The target is a histidine kinase from Bacteroidota, possibly a single domain of it.

Target sequence: MNEKPNLDYIQKISGGDQAFEEKLLAVIRKEIVVEIDEYQENMKELLLDKASENIHKLKHKISILGLEKGYKIAVEFEEELKRGDFCHKEQFDEILKNILTFINES

Starting minibinder sequence: SRRRRRREEEEEREEEEEAEAMRLIRYLSQIRRAAAEARRAGSGAGPSRSPSLKLQRLLDSMPPRILDRLLDILIRRKQRQ

Structure prediction before any mutation:
């Protein structure tokens, strides 16, 4: 299934208030870029507990951006890293790439 | 012990973060209600005193930890429906 990042849920919780929606998205964009960079650095250094903390924060933004399957992958990957397992790393990294493309082009 | 005291302080901090996030959710509910009322009235919304403007300013100053807690609460609500 090809789910794509979208603003449907953000629009729903904003209740049609475009100014609030735009502000919330701007804050999420700013935070998500920093969190992805930190995740990537922590994974590069094999600081798996810190990377798991990054995923914990990132999964919330993944869900808010409409990626329901991506959220489930993030939850599992977060737990995997706590025990040194990498089963969902490739899928998670692809989710992050799709999000970065989305926030840079939309 | 210090580990027990540290854990208790962490729990208190999480409770404060959740309380602040719940305050934001109440403001969001007010915004959604006001928007729905404006649509029923068929006219433009009231001007600068809307809860939306106050909530926007709060988001500007929001610590990242509070944003994360807010998103966690919203996600839990989404999954419970």
């Amino acid at each position: 299934m090809n789910e794509k990042p979208n603003l449907d849920y953000i629009q729903k919780i904003s209740g049609g208030d475009q100014a609030f929606e735009e502000k919330l998205l701007a804050v999420i964009r700013k935070e998500i870029v920093v969190e992805i960079d930190e995740y990537q650095e922590n994974m590069k250094e094999l600081l798996l507990d810190k990377a798991s903390e990054n995923i914990h924060k990132l999964k919330h933004k993944i869900s808010i951006l409409g990626l329901e399957k991506g959220y489930k992958i993030a939850v599992e990957f977060e737990e995997e890293l706590k025990r040194g397992d990498f089963c969902h790393k490739e899928q998670f990294d692809e989710i992050l790439k799709n999000i970065l493309t989305f926030i840079n082009e939309s | 012990s210090r580990r027990r005291r540290r854990r208790e302080e962490e729990e208190e901090r999480e409770e404060e973060e959740e309380a602040e996030a719940m305050r934001l959710i109440r403001y969001l509910s007010q915004i959604r209600r006001a928007a729905a009322e404006a649509r029923r009235a068929g006219s433009g919304a009231g001007p600068s005193r809307s809860p939306s403007l106050k909530l926007q300013r709060l988001l500007d100053s929001m610590p990242p930890r509070i944003l994360d807690r807010l998103l966690d609460i919203l996600i839990r609500r989404k999954q419970r429906q």

All structures and binding outcomes described here are computed predictions, not measurements.

## Trial 1: position 32

Mutating the binder from R to E at position 32 gives a predicted loss against the starting design, which remains the reference. In helix 1, R32 rests against target I13, whereas the variant cannot be placed reliably. A shorter, acidic side chain may suit this hydrophobic neighbor poorly.

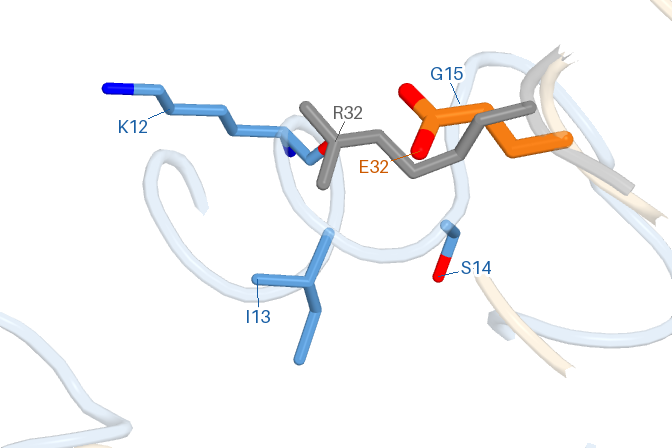
R to E at position 32, with the old side chain in gray, the new one in orange and target K12, I13, S14 and G15 in blue. The close-ups each come from a single predicted structure, whose polar contacts are dashed; a bond that most other predictions lack is treated as absent in the text.

## Trial 2: position 75

I to L at position 75 is computed to be unfavorable. I75, in helix 3, nestles among target H60, S63, I64 and Y71; with leucine, the binding mode becomes uncertain. Both residues are hydrophobic and equal in size, so shape probably matters here.

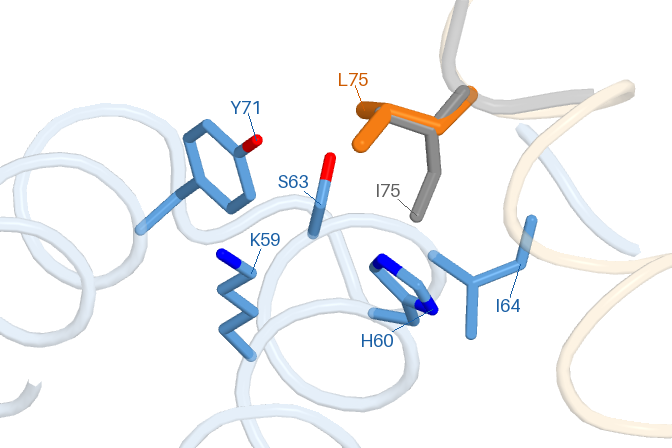
I to L at position 75, with target H60, S63, I64 and Y71.

## Trial 3: positions 32, 67 and 72

Together, R to M at position 32, L to F at position 67 and D to E at position 72 yield a predicted gain and become the reference. M32 still meets target I13, and E72 still meets target H60. In helix 3, where L67 reaches only target E31, F67 also reaches L24, V27 and I28.

Elsewhere, binder Q56 loses target F20, binder P64 no longer packs against target E31, and binder L74 loses a backbone hydrogen bond to target Y9. The aromatic ring's wider hydrophobic coverage plausibly outweighs these losses, although no mutation is isolated.

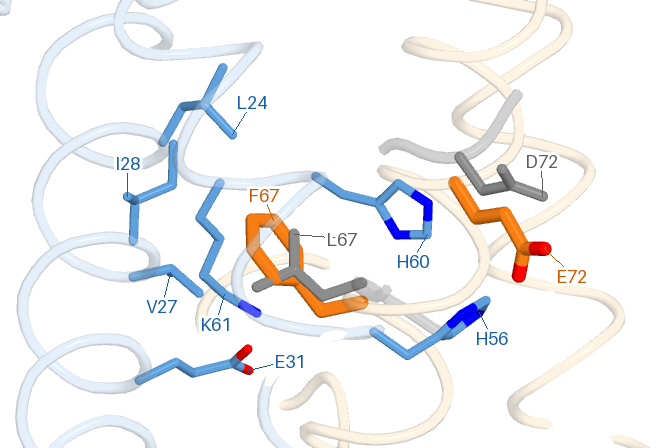
L to F at position 67 and D to E at position 72, with target L24, V27, I28, E31 and H60.

## Trial 4: position 74

L to D at position 74 causes a large predicted loss. L74 only grazes target Y9 and I13, yet the variant has no dependable placement. A carboxylate may be costly beside these largely nonpolar groups, or may weaken helix 3.

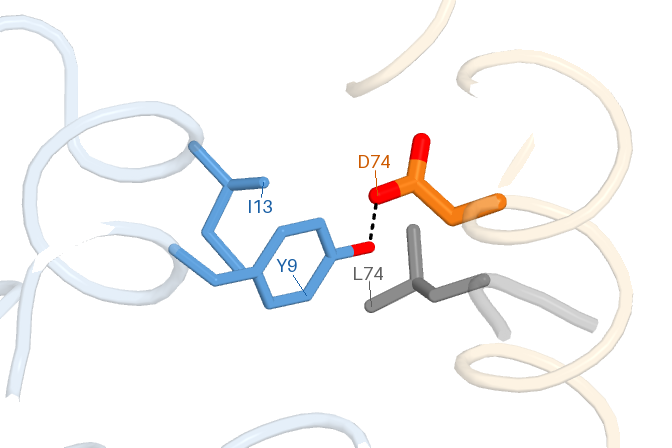
L to D at position 74, with target Y9 and I13.

## Trial 5: position 75

The variant with I to M at position 75 is inferior by the score. Methionine retains target H60 and S63 but gives up I64 and Y71. Binder Q56 regains target F20, and binder D68 is no longer close to target E35, but neither appears to compensate. Compact, β-branched isoleucine seems to fit this site better than leucine or methionine.

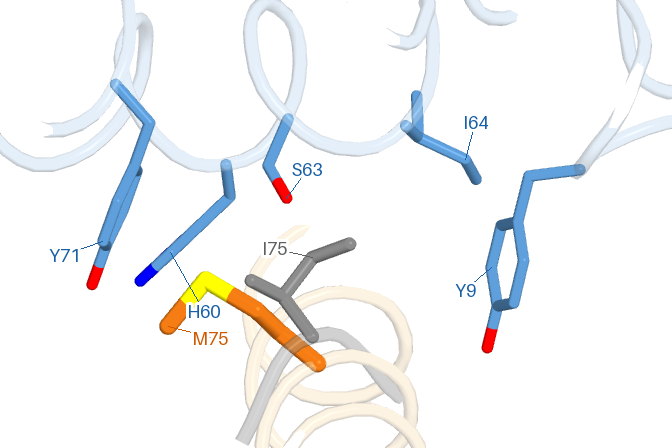
I to M at position 75, with target H60, S63, I64 and Y71.

## Trial 6: position 78

K to F at position 78 is computed to be strongly unfavorable. K78, in helix 3, lies against target Y9, hydrogen-bonds to the backbone and side chain of target S63 and forms a salt bridge with target E68. Phenylalanine cannot supply these polar interactions, which may explain why no convincing complex emerges.

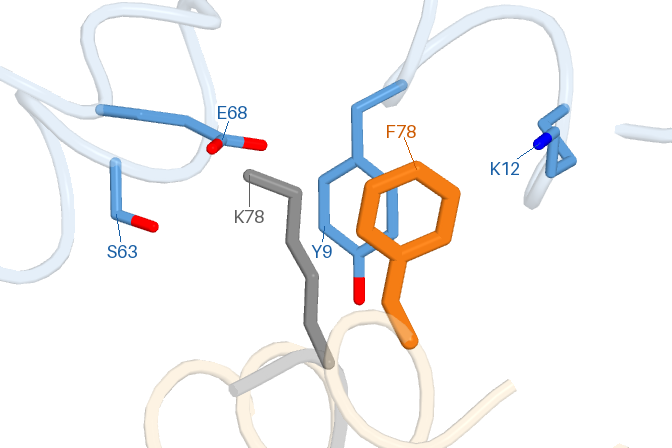
K to F at position 78, with target Y9, K12, S63 and E68.

## Trial 7: positions 52, 67 and 72

A large predicted loss follows S to Q at position 52, F to V at position 67 and E to Q at position 72. In the reference, S52 of helix 2 hydrogen-bonds to target D17, F67 covers the hydrophobic patch around target V27, and E72 touches target H60. The variant's placement is unresolved. Valine may be too small for the patch, but any of the mutations could contribute.

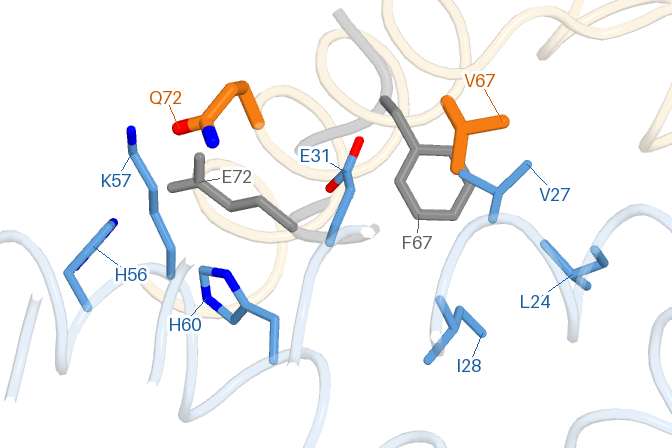
F to V at position 67 and E to Q at position 72, with target L24, V27, I28, E31 and H60.

## Trial 8: positions 59, 74 and 78

Combining L to D at position 59, L to M at position 74 and K to T at position 78 is far inferior by the score. No reliable complex is obtained. Aspartate introduces charge where L59 of helix 2 meets target F20, K23 and L24, and threonine lacks the reach and charge of K78. Neither likely cost can be separated from the change beside target Y9 and I13 at binder position 74.

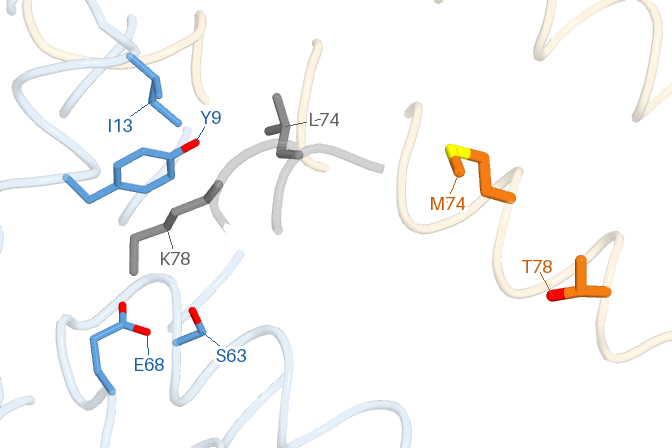
K to T at position 78 and L to M at position 74, with target Y9, I13, S63 and E68.

## Trial 9: positions 31, 68 and 79

I to L at position 31, D to L at position 68 and Q to L at position 79 are jointly computed to be highly unfavorable. In the reference, I31 brushes target G15 and Q79 leans on target Y71, while D68 touches target K57 and forms a salt bridge with target K61. The variant's contacts are uncertain. Leucine may be ill suited to the charged surroundings of position 68, though this is not tested alone.

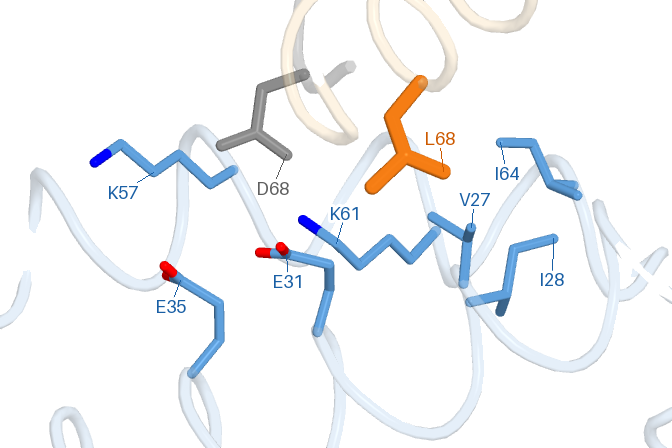
D to L at position 68, with target E31, E35, K57 and K61.

## Trial 10: position 47

P to L at position 47 is essentially neutral by the score and is not retained. The loop proline skims target G15, and leucine finds no consistent partner, suggesting that this position contributes little.

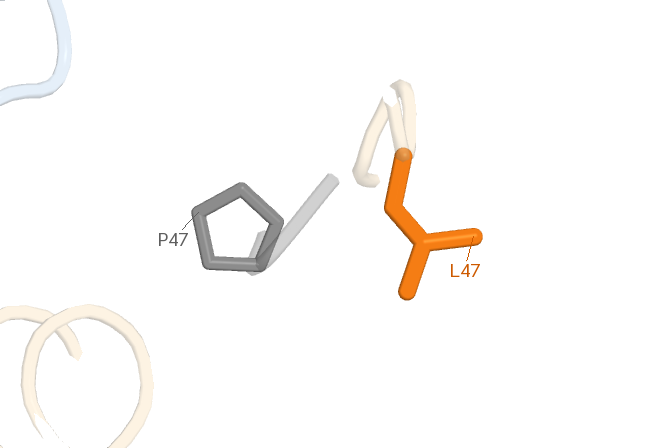
P to L at position 47, with no target residue near enough to draw.

## Trial 11: positions 28, 32 and 67

L to D at position 28, M to P at position 32 and F to Y at position 67 produce a large predicted loss. The original residues meet target F20, I13 and the V27 patch, respectively, and the variant cannot be positioned with confidence. Charge beside an aromatic ring, proline within helix 1 and a hydroxyl at the patch are all possible causes.

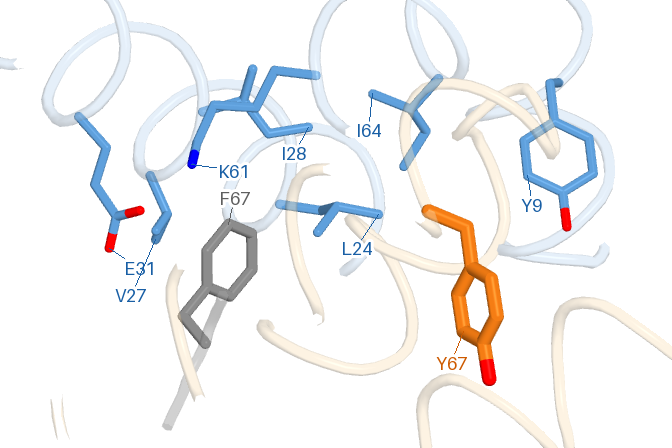
F to Y at position 67, with target L24, V27, I28 and E31.

## Trial 12: position 67

By the score, F to H at position 67 is far inferior. Phenylalanine's packing against target L24, V27, I28 and E31 gives way to an ill-defined complex. Histidine is also aromatic, but is probably too polar for this mostly aliphatic surface.

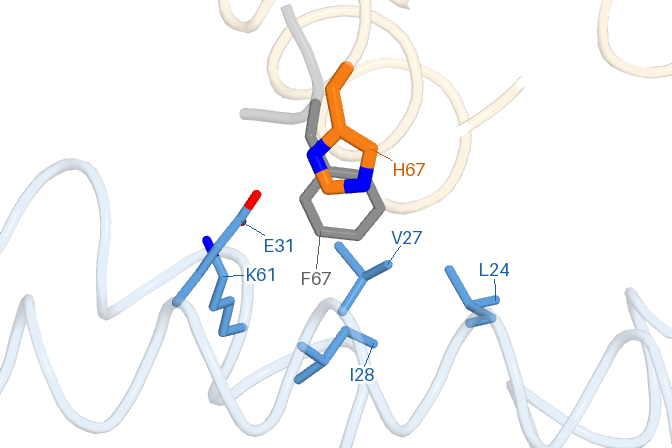
F to H at position 67, with target L24, V27, I28 and E31.

## Trial 13: position 55

L to A at position 55 is computed to be favorable and enters the reference. Like leucine, alanine touches target F20 from helix 2. Binder M32 now also reaches target S14, D17 and F20, while binder L28 loses contact with that phenylalanine. The smaller side chain may let helix 1 settle differently around the ring.

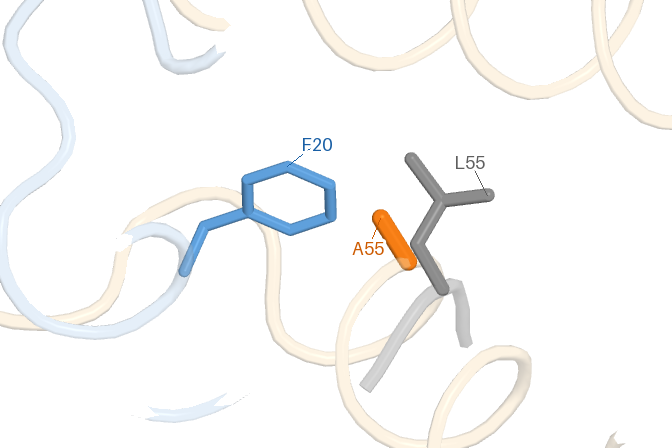
L to A at position 55, with target F20.

## Trial 14: position 67

On its own, F to Y at position 67 brings a large predicted loss. F67 covers target L24, V27 and I28, and adding just a hydroxyl leaves no trustworthy binding mode. As with histidine, the patch seems to disfavor a polar group, although crowding is also possible.

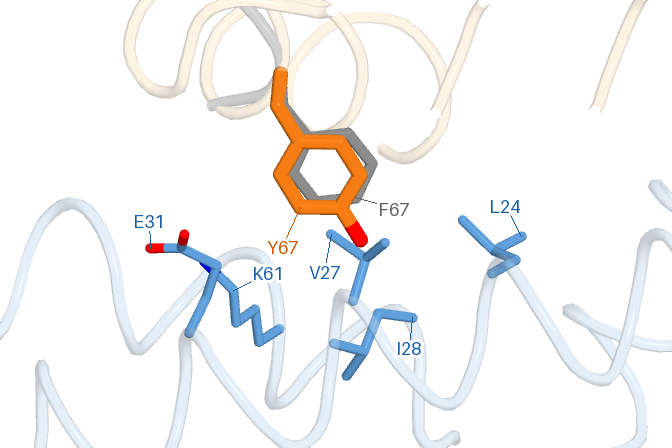
F to Y at position 67, with target L24, V27, I28, E31 and K61.

## Trial 15: position 68

D to N at position 68 gives no appreciable predicted change, so the reference keeps aspartate. Asparagine trades the salt bridge with target K61 for a hydrogen bond, touches target K57 and removes a negative charge near target E31 and E35. Lost attraction and relieved repulsion may roughly cancel.

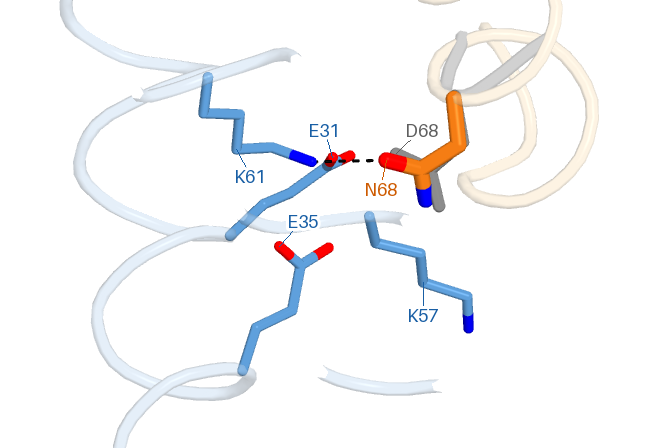
D to N at position 68, with target E31, E35, K57 and K61.

## Trial 16: position 31

With I to M at position 31, the design is superior by the score and becomes the reference. I31 has no persistent target contact at this stage, whereas M31 reaches target S14, D17 and F20. Binder L28 also regains target F20, and binder D68 regains target K57. The longer, flexible side chain apparently bridges a gap between helix 1 and the target.

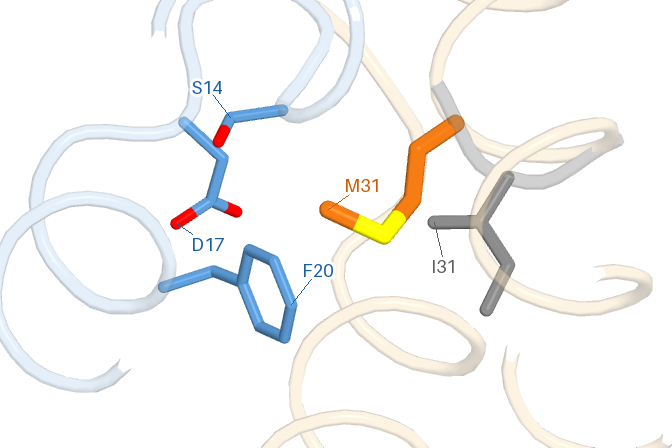
I to M at position 31, with target S14, D17 and F20.

## Trial 17: positions 28, 64 and 74

The combination of L to Y at position 28, P to L at position 64 and L to I at position 74 is computed to be very unfavorable. In the reference, L28 sits against target F20, P64 lightly contacts target E31, and L74 grazes target Y9 and I13. Tyrosine might crowd the target ring, but without a reliable model of the variant, the contacts do not identify the cause.

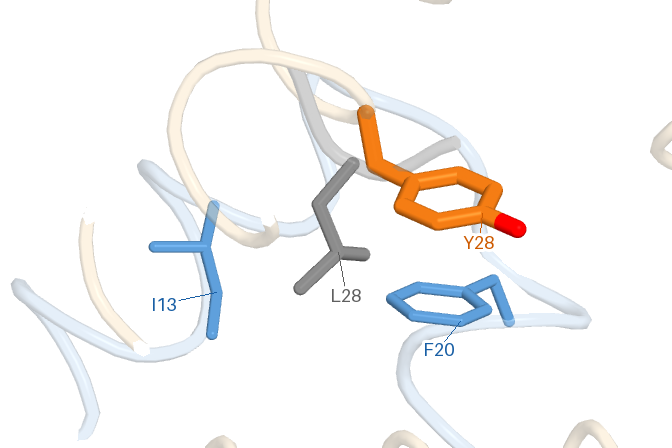
L to Y at position 28, with target I13 and F20.

## Final design and target preferences

The best design is that of trial 16, with a large predicted gain over the start and a confidently modelled interface. It carries I to M at position 31, R to M at position 32, L to A at position 55, L to F at position 67 and D to E at position 72.

Final sequence: SRRRRRREEEEEREEEEEAEAMRLIRYLSQMMRAAAEARRAGSGAGPSRSPSLKAQRLLDSMPPRIFDRLLEILIRRKQRQ

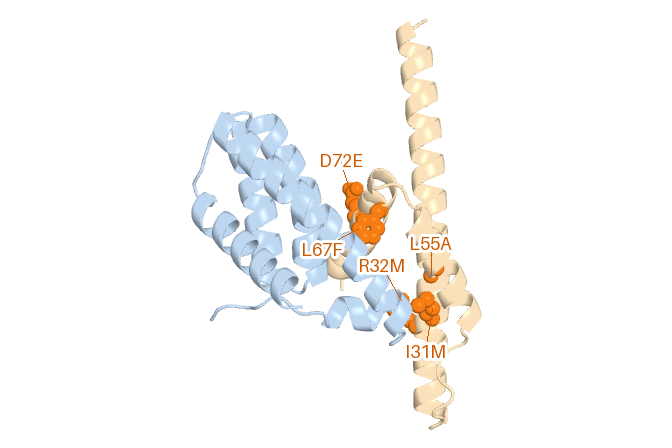
The final complex, with the target in pale blue, the binder in pale orange and side chains that differ from the start as orange spheres.

The predictions favor nonpolar coverage of target I13, F20, L24, V27 and I28. On the binder, this means methionines at positions 31 and 32, a small alanine at 55 and phenylalanine at 67. Leucines at 28 and 59 complete this surface, although neither is tested alone.

Along helix 3, the predictions favor isoleucine at 75 against target I64 and Y71, lysine at 78 to hydrogen-bond with target S63, and leucine over aspartate at 74. Position 68 accepts aspartate or asparagine beside target K57 and K61. In helix 2, binder S52 and D60 provide modelled polar links to target D17 and K23, respectively.

The predictions disfavor acidic residues at binder positions 32 and 74, polar rings at 67, leucine or methionine at 75, and phenylalanine in place of the lysine at 78.